# Mutating an antibody against a DUF600 family protein

The target is a DUF600 family protein from Gammaproteobacteria.

Target sequence: MSFDEIYLSIAGNMLENIQSKDWITSHIDVEYYGEDALEMGGGFTTKDNLFTSFKFRKFDRRIINDFHRLHQMTIENNFSKWNRAKFTLEPTGKFNMEFEWDQALFDEVERLNNE

Starting antibody Fv, with heavy (HC) and light (LC) chains each numbered sequentially: VH: EVQLVQSGAEVKKPGASVKVSCKASGYISKNAFIYWVRQAPGQGLEWIGEIFTEDGETNFNEKFKSRATLTVDTSTSTAYLELSSLRSEDTAVYYCARDNNLTYWGQGTLVTVSS VL: DIQMTQSPSSLSASVGDRVTITCKASQNIRDYLAWFQQKPGKAPKGLIRSATDLLSGVPSRFSGSGSGTDFTLTISSLQPEDFATYYCQQDKSDPLTFGQGTKVEIK

Structure prediction before any mutation:
Amino acid sequence: MSFDEIYLSIAGNMLENIQSKDWITSHIDVEYYGEDALEMGGGFTTKDNLFTSFKFRKFDRRIINDFHRLHQMTIENNFSKWNRAKFTLEPTGKFNMEFEWDQALFDEVERLNNE
Amino acid sequence: EVQLVQSGAEVKKPGASVKVSCKASGYISKNAFIYWVRQAPGQGLEWIGEIFTEDGETNFNEKFKSRATLTVDTSTSTAYLELSSLRSEDTAVYYCARDNNLTYWGQGTLVTVSS
Amino acid sequence: DIQMTQSPSSLSASVGDRVTITCKASQNIRDYLAWFQQKPGKAPKGLIRSATDLLSGVPSRFSGSGSGTDFTLTISSLQPEDFATYYCQQDKSDPLTFGQGTKVEIK
């Protein structure tokens, strides 16, 4: 599976979970806690600037596997390590994927794993 | 690693109820399902049901729907399975797991139902 | 309900052998399949998600293949720590269901 195939899978899941024709932007935020632990958030914004959170329980279950697969592919392709991602999608089909290393998140996860 | 620690073994009589706890070390994911699986002695794995941590919505294997209750207490990072009207065939090890972390399951809780 | 059938139910093998376990779904589940390993007295441990994707820390001798209804777990060179029972699981639709398990024993 290619990066584009993963991105299209994520976007398709998001589109099925946007209930408004008037939306202007959407996103999923991911926090990766290592050892296959993953947290998600996100939603979409409509033309009236109101934000609606996604109901992730209604997503196709593959959404979690898509982000895990993405994380593994970034390792295999020697990307810089990351523990945060943001996938942004617009009604035109334009999308963007941003990765970030958050040292504070890493440190907090290490503290919790050692308590 | 972030661990799921379950409550200790239980011995129950037929007709009683049992409540098994599953505590996440540190935190419990908001946008993930916690699911429960049981394994009778010498047998395979049987999915009981799941609960979405953000809103408490549940899905059950129909076999258990009338007798099983799932809850999550986010203030203590603990999920619970309660199974009522116990029968001898409910004797099993009960496991909790998360759909966003397939690597680490709870250690299991033996529930023995005997007269 | 989607039924998952594993074959064989058990097998005996020697260290170094190539081991193949199959899992068949009663209907198309695309790649919504995971593999788990369980040792006696222990909780199951995830090996593979989405039919082919190794979980973190799983040795590269494990591989998964297939889509649709027919899936395979392969251990390319069996190690002493690989003697266990293996389960497939579908997560396409509720109720989530497991195969009956395949016990891999030392010959």

All structures and binding outcomes here are computed predictions, not measurements.

## 1. CDR-H1 and CDR-H3

The first candidate combines HC Ser29→Ala, Asn31→Met, Asp99→Gln and Leu102→Arg, and the predicted effect is positive. HC Leu102 has no stable partner, whereas arginine forms a salt bridge with target Glu35 and a backbone hydrogen bond to Asp36. HC Met31 gives up a hydrogen bond to target Met40 but adds packing against Glu39. HC Ala29 trades a hydrogen bond to target Glu39 for packing against Ala37, while HC Gln99 only grazes the target.

Better charge pairing and more nonpolar contact may both help. All four mutations carry forward into the reference, the best design so far.

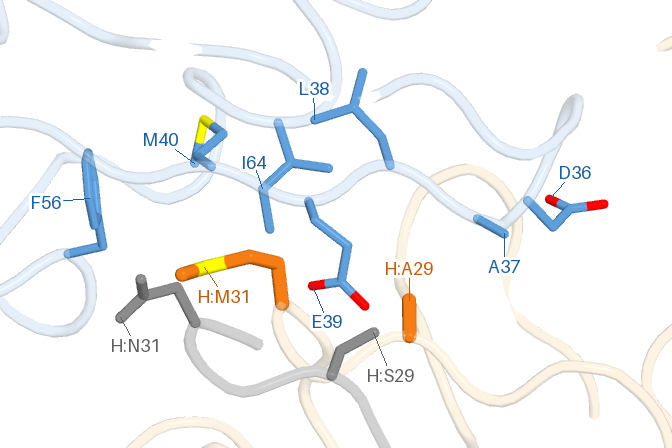
HC Asn31→Met and Ser29→Ala near target Ala37, Glu39, Met40 and Phe56, with old side chains gray, new ones orange and target residues blue. Only one of the repeated predictions is pictured each time, with dashes for its possible hydrogen bonds; the text goes by what most predictions agree on, which may be fewer bonds.

## 2. CDR-H1 and CDR-H3

HC Tyr27→Ser with HC Arg102→Lys has a negative predicted effect. HC Tyr27 lies against target Tyr33 and Ala37 and hydrogen-bonds to Glu39, but the small serine scarcely reaches this surface. HC Lys102 keeps the salt bridge to target Glu35 and loses the backbone bond to Asp36. Either loss could matter, and the reference stands.

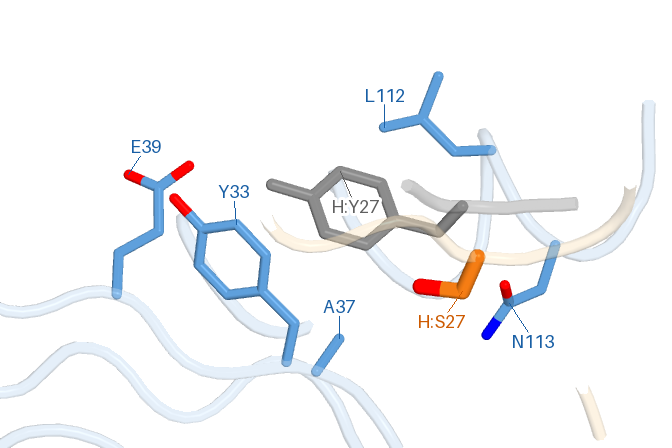
HC Tyr27→Ser beside target Tyr33, Ala37 and Glu39.

## 3. CDR-H2

For HC Phe52→Leu and Asp55→Trp, the predicted effect is strongly negative. In the reference, HC Phe52 rests against target Phe56 and Arg57, while HC Asp55 only brushes that arginine. The candidate cannot be placed reliably on the target, so its contacts are unknown. Removing an aromatic ring or adding a bulky one nearby could spoil the fit.

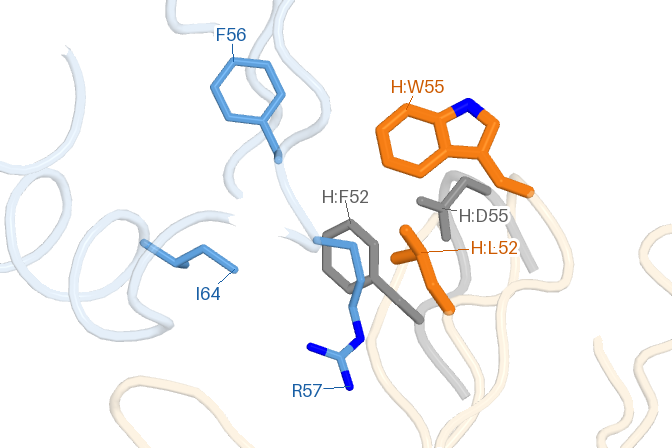
HC Phe52→Leu and Asp55→Trp, overlaid on the reference pose, with target Phe56, Arg57 and Ile64.

## 4. CDR-H1 and CDR-H3

Pairing HC Met31→Ser with HC Arg102→Lys gives a negative predicted effect. Serine hydrogen-bonds to the backbone of target Met40 but loses methionine's packing against Glu39, Met40 and Phe56, a partly hydrophobic patch that plausibly prefers a longer side chain. HC Lys102 contacts target Asp36, this time without bridging to Glu35. Since candidate 2 shares this lysine, it may contribute to both setbacks.

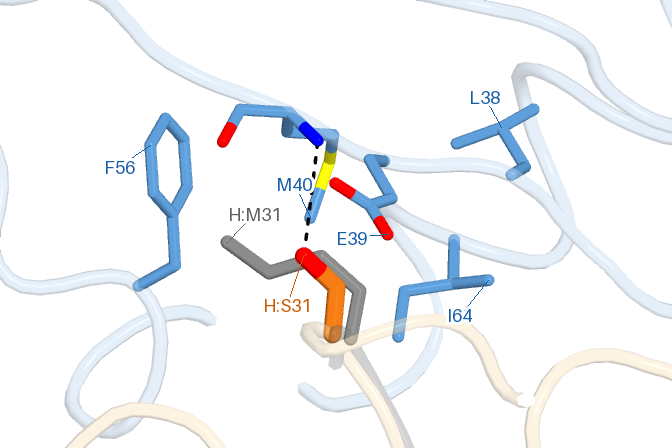
HC Met31→Ser beside target Glu39, Met40 and Phe56.

## 5. CDR-H1 and CDR-H2

This candidate carries HC Ala29→Tyr and Glu50→Asp, and the predicted effect is neutral. HC Tyr29 extends alanine's contact with target Ala37 to Tyr33 and Glu39, but HC Tyr27 loses its own hold on target Ala37 and Glu39. One ring seems to substitute for the other. HC Asp50, though shorter than glutamate, preserves the salt bridges to target Arg57 and Arg61. Neither mutation is kept.

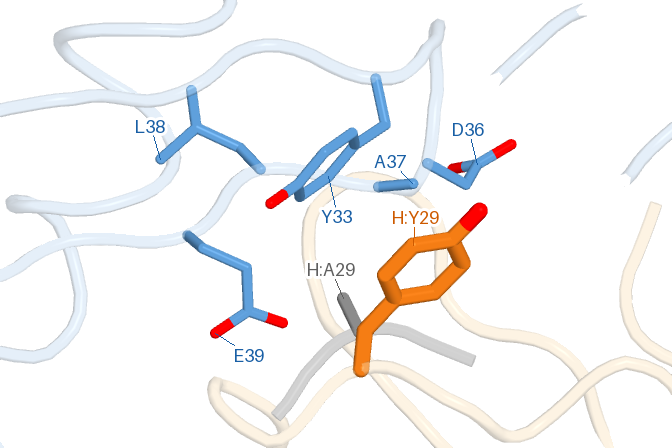
HC Ala29→Tyr with target Tyr33, Ala37 and Glu39.

## 6. CDR-H2 and CDR-H3

With HC Asp55→Tyr and Asn100→Phe, the predicted effect is strongly negative. HC Asn100 hydrogen-bonds to target His68 and to the backbone of Ala37 and Leu38. Phenylalanine has no polar group to do this and instead leans on target Leu38 and Ile64. The antibody shifts, and CDR-H1 loses hydrogen bonds to target Glu39. HC position 55 makes little contact before or after, so the lost asparagine is the likelier cause.

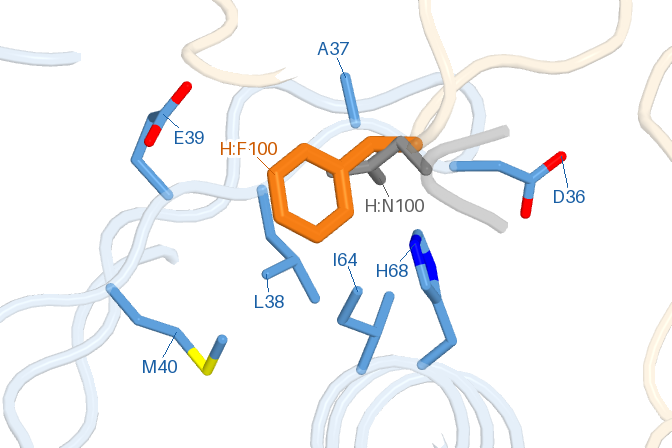
HC Asn100→Phe among target Ala37, Leu38, Ile64 and His68.

## 7. CDR-H1 and CDR-H2

HC Tyr27→Ile and Glu50→Gln together have an essentially neutral predicted effect, leaving the reference unchanged. Isoleucine drops the tyrosine's contacts with target Tyr33, Ala37 and Glu39. Glutamine replaces the salt bridges to target Arg57 and Arg61 with a hydrogen bond to Arg61, and HC Arg102 loses its bridge to target Glu35. The contacts do not explain why so much loss is tolerated, but neither the ring nor the acid appears essential.

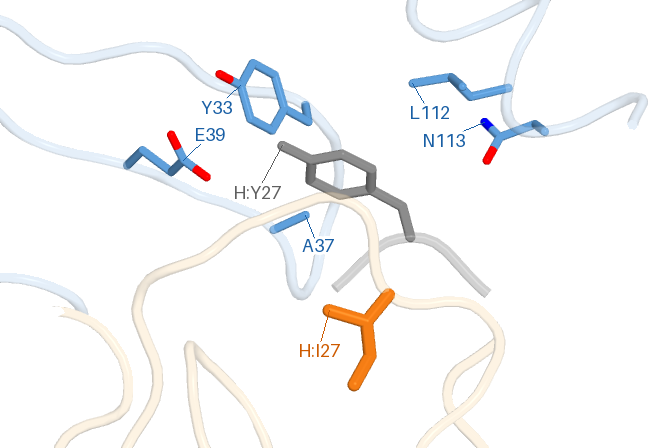
HC Tyr27→Ile near target Tyr33, Ala37 and Glu39.

## 8. CDR-H2, CDR-L1 and CDR-L2

HC Glu50→Ser and Asn59→His join LC Arg30→Tyr and Ser56→Thr, for a negative predicted effect. Unlike aspartate or glutamine, serine at HC position 50 makes no lasting contact with target Arg61, perhaps because it is too short. HC Phe52 also slips off target Phe56. HC position 59 and LC position 30 contribute little contact in either design. LC Thr56 gains a hydrogen bond to target Glu35, apparently too little to compensate.

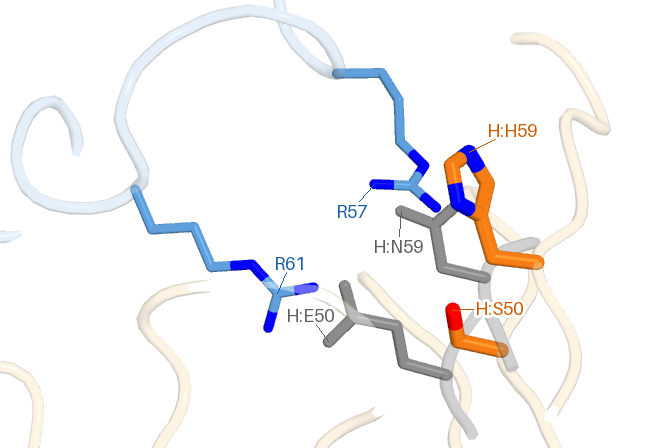
HC Glu50→Ser and Asn59→His with target Arg57 and Arg61.

## 9. CDR-H1 and CDR-H2

The mutations are HC Tyr27→Phe and Phe52→Tyr, and their predicted effect is strongly negative. HC Phe27 keeps contact with target Ala37 but loses Tyr33 and the hydrogen bond to Glu39. HC Tyr52 stays against target Arg57 but leaves Phe56. Because candidate 7 tolerates a larger change at HC position 27, suspicion falls on the hydroxyl added at HC position 52. Even conservative mutations can be costly.

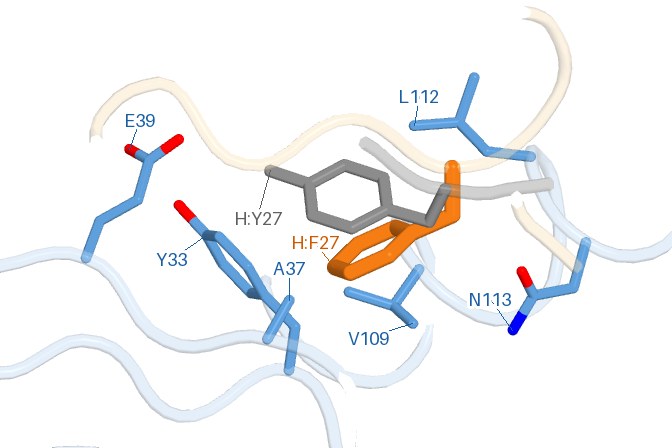
HC Tyr27→Phe beside target Tyr33, Ala37 and Glu39.

## 10. CDR-H2 and CDR-H3

Combining HC Phe52→Leu, Glu57→Asn, Arg98→Lys and Arg102→Asp produces a large negative predicted effect. HC Leu52 loses the packing against target Phe56 and Arg57, and HC Asn57 loses a salt bridge to target Lys55. HC Asp102 gives up arginine's bonds to target Glu35 and Asp36, and its negative charge should suit these acids poorly. HC position 98 is peripheral either way. Several losses probably add up.

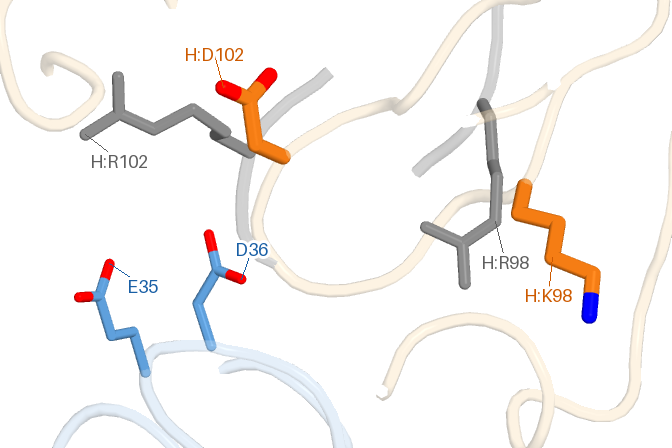
HC Arg102→Asp and Arg98→Lys near target Glu35 and Asp36.

## 11. CDR-H1 and CDR-L2

For HC Ile28→Thr with LC Leu55→Asn, the predicted effect is positive. Both replace a hydrophobic side chain with a polar one. HC Ile28 only skims target Glu39, and neither new residue engages the target consistently. Elsewhere, HC Ala29 and Lys30 settle against target Glu39 as HC Met31 loses its backbone bond there, and HC Arg102 gains packing against target Glu35. The benefit may therefore be indirect. Both mutations enter the reference.

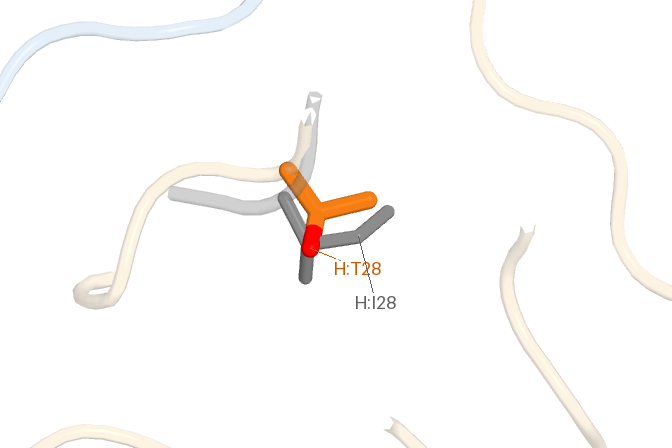
HC Ile28→Thr, with no target residue near enough to be drawn.

## 12. CDR-H3

HC Arg98→His and Tyr104→Pro have a strongly negative predicted effect. HC Tyr104 both presses against and hydrogen-bonds to target Asp36, and proline does neither. Proline also restricts the backbone, which could reshape the loop and would fit with HC Asn100 losing its packing against target Asp36. HC position 98 remains marginal at the interface, although histidine there might also disturb the loop.

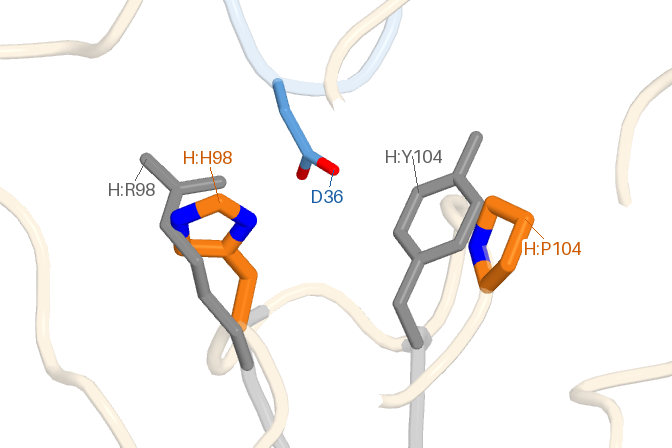
HC Tyr104→Pro and Arg98→His with target Asp36.

## 13. CDR-L1

This candidate introduces LC Arg30→Tyr and Tyr32→Asn, with a positive predicted effect. LC Arg30 forms a salt bridge with target Asp60 but sits near the like-charged Arg62, and tyrosine removes both attraction and repulsion. LC Asn32 keeps the hydrogen bond to target Asp60 while shedding the old ring's packing. Meanwhile, HC Asn101 gains contact with target Ile64 and Asn65, and HC Met31 recovers its backbone bond to target Glu39.

Relief of repulsion may help, though LC Tyr30 is not enough to rescue candidate 8. The reference takes on both mutations.

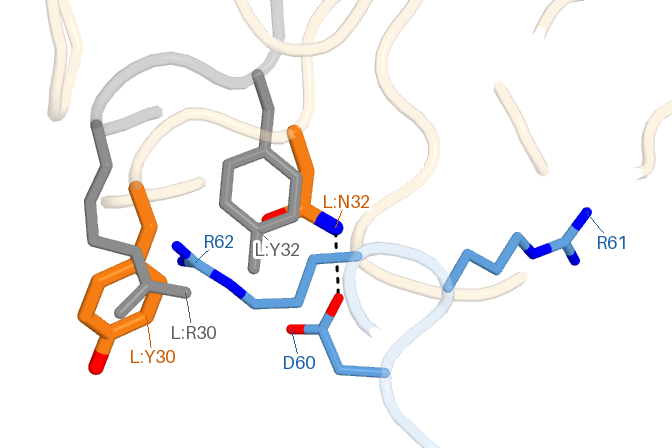
LC Tyr32→Asn and Arg30→Tyr beside target Asp60, Arg61 and Arg62.

## 14. CDR-H2 and CDR-L1

When HC Phe52→Asn accompanies LC Asn32→Gln, the predicted effect is strongly negative. LC Gln32 retains the hydrogen bond to target Asp60 and adds packing against Arg62, so it looks locally harmless. The small, polar HC Asn52 loses target Phe56 and hardly reaches Arg57, while HC Phe33 loses target Arg61. The missing ring is the more plausible cause.

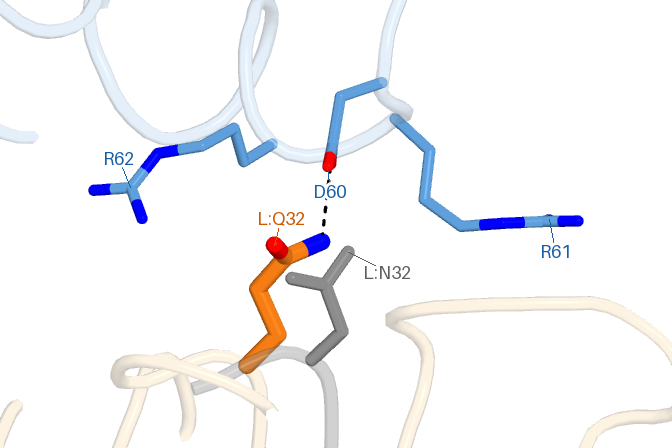
LC Asn32→Gln with target Asp60, Arg61 and Arg62.

## 15. CDR-H2 and CDR-L2

HC Phe52→Met plus LC Ser50→Lys yields a large negative predicted effect. Methionine is hydrophobic, yet it fails to reproduce the flat ring's packing against target Phe56 and Arg57. LC Lys50 exchanges serine's hydrogen bond to target Asn65 for packing against Asn65 and Arg69, bringing positive charges close together. Lost packing and new repulsion could both contribute.

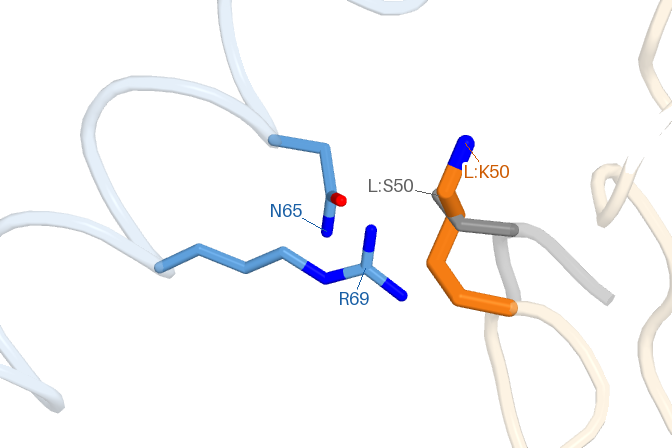
LC Ser50→Lys beside target Asn65 and Arg69.

## 16. CDR-H1, CDR-H3, CDR-L2 and CDR-L3

Here HC Ala29→Pro and Arg102→Leu come with LC Asp53→Thr and Lys92→Tyr, and the predicted effect is strongly negative. No dependable model of the complex emerges, so only the old contacts offer clues. LC Asp53 pairs with target Arg69 and LC Lys92 with target Asp60, salt bridges that uncharged replacements cannot make. HC Arg102 holds target Asp36. HC Ala29 makes only light contact, but proline might distort its loop.

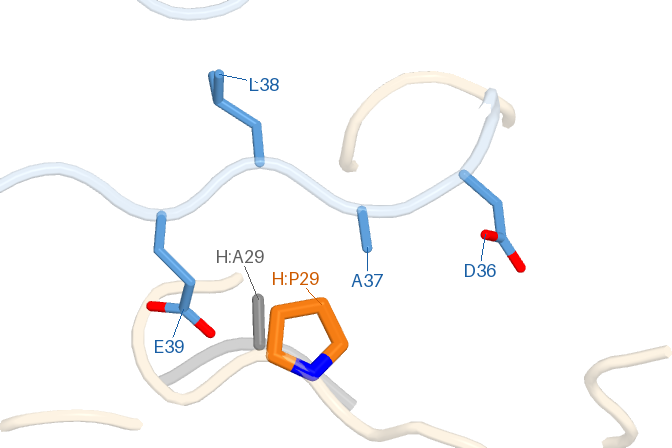
HC Ala29→Pro near target Ala37, Leu38 and Glu39.

## 17. CDR-H2 and CDR-H3

The predicted effect of HC Phe52→Met with HC Arg102→Ile is negative. HC Ile102 preserves arginine's packing and backbone bond with target Asp36 and also lies against Glu35. HC Met52 reaches target Arg57 but not Phe56, which again points to the lost ring. The penalty is smaller than in candidate 15, suggesting that LC Lys50 adds harm there.

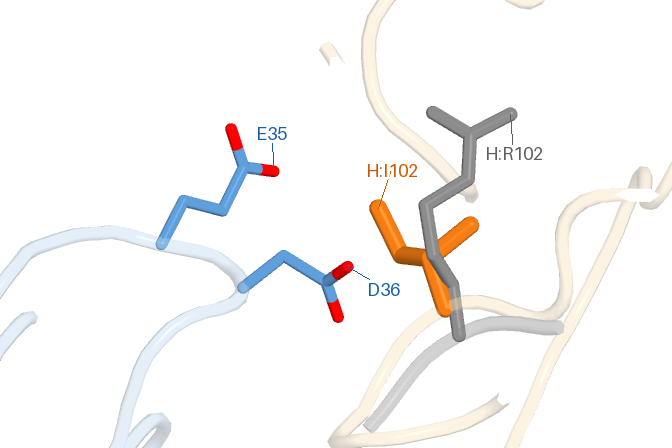
HC Arg102→Ile with target Glu35 and Asp36.

## 18. CDR-H3

HC Gln99→Trp and Asn100→Gly give a negative predicted effect. Where glutamine only grazes target Arg61, tryptophan covers Arg61, Ile64 and Asn65. HC Gly100 makes a backbone hydrogen bond to target His68, but lacks the side chain that bonds to the backbone of target Ala37 and Leu38. As in candidate 6, new aromatic packing seems a poor exchange for those bonds.

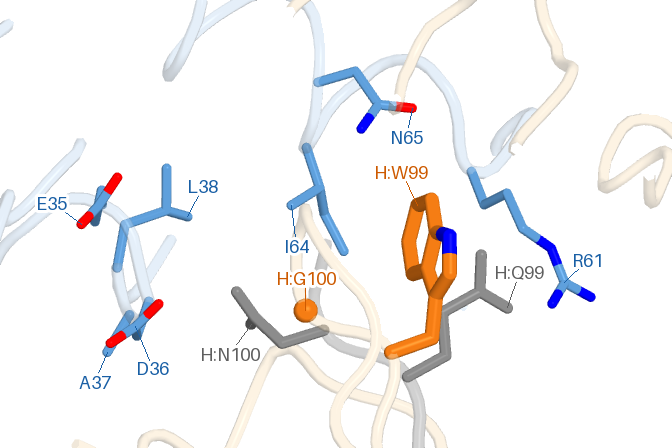
HC Asn100→Gly and Gln99→Trp among target Ala37, Leu38, Arg61, Ile64 and Asn65.

## The final design

Candidate 13 is the best overall, with a confidently modelled interface and much better predicted binding than the start. It carries HC Ile28→Thr, Ser29→Ala, Asn31→Met, Asp99→Gln and Leu102→Arg, with LC Arg30→Tyr, Tyr32→Asn and Leu55→Asn.

Final sequence: VH: EVQLVQSGAEVKKPGASVKVSCKASGYTAKMAFIYWVRQAPGQGLEWIGEIFTEDGETNFNEKFKSRATLTVDTSTSTAYLELSSLRSEDTAVYYCARQNNRTYWGQGTLVTVSS VL: DIQMTQSPSSLSASVGDRVTITCKASQNIYDNLAWFQQKPGKAPKGLIRSATDLNSGVPSRFSGSGSGTDFTLTISSLQPEDFATYYCQQDKSDPLTFGQGTKVEIK

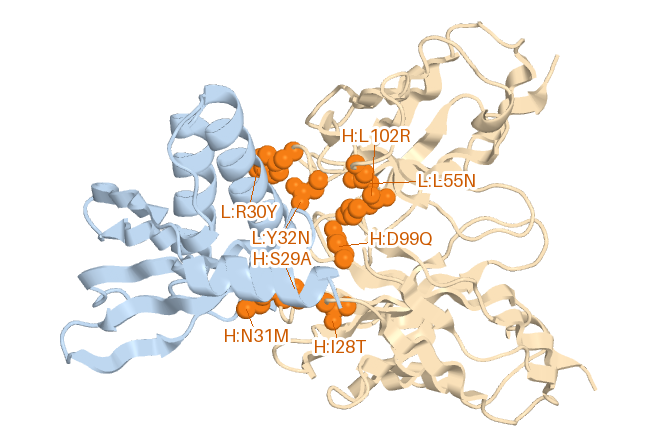
The whole final complex, with the target pale blue, the binder pale orange and side chains that differ from the start as orange spheres.

## What this target wants from a binder

No mutation is tested alone, so these preferences are inferences. The predictions most consistently favor HC Phe52 against target Phe56 and Arg57, since every candidate replacing it fares worse, even with tyrosine.

Along target residues 35 to 40, they favor the small amide of HC Asn100 for backbone hydrogen bonds, the long nonpolar HC Met31 for packing, and HC Arg102 and Tyr104 beside the acidic loop.

Around target Arg61, Arg62 and Arg69, the favored design presents acids at HC position 50 and LC positions 31, 53 and 94, although glutamine also serves at HC position 50. LC Asn32 and Lys92 engage target Asp60. HC positions 27 and 29 appear more forgiving.

The predictions disfavor like charges facing each other, proline at HC position 104, and trading well-placed polar contacts for bulk.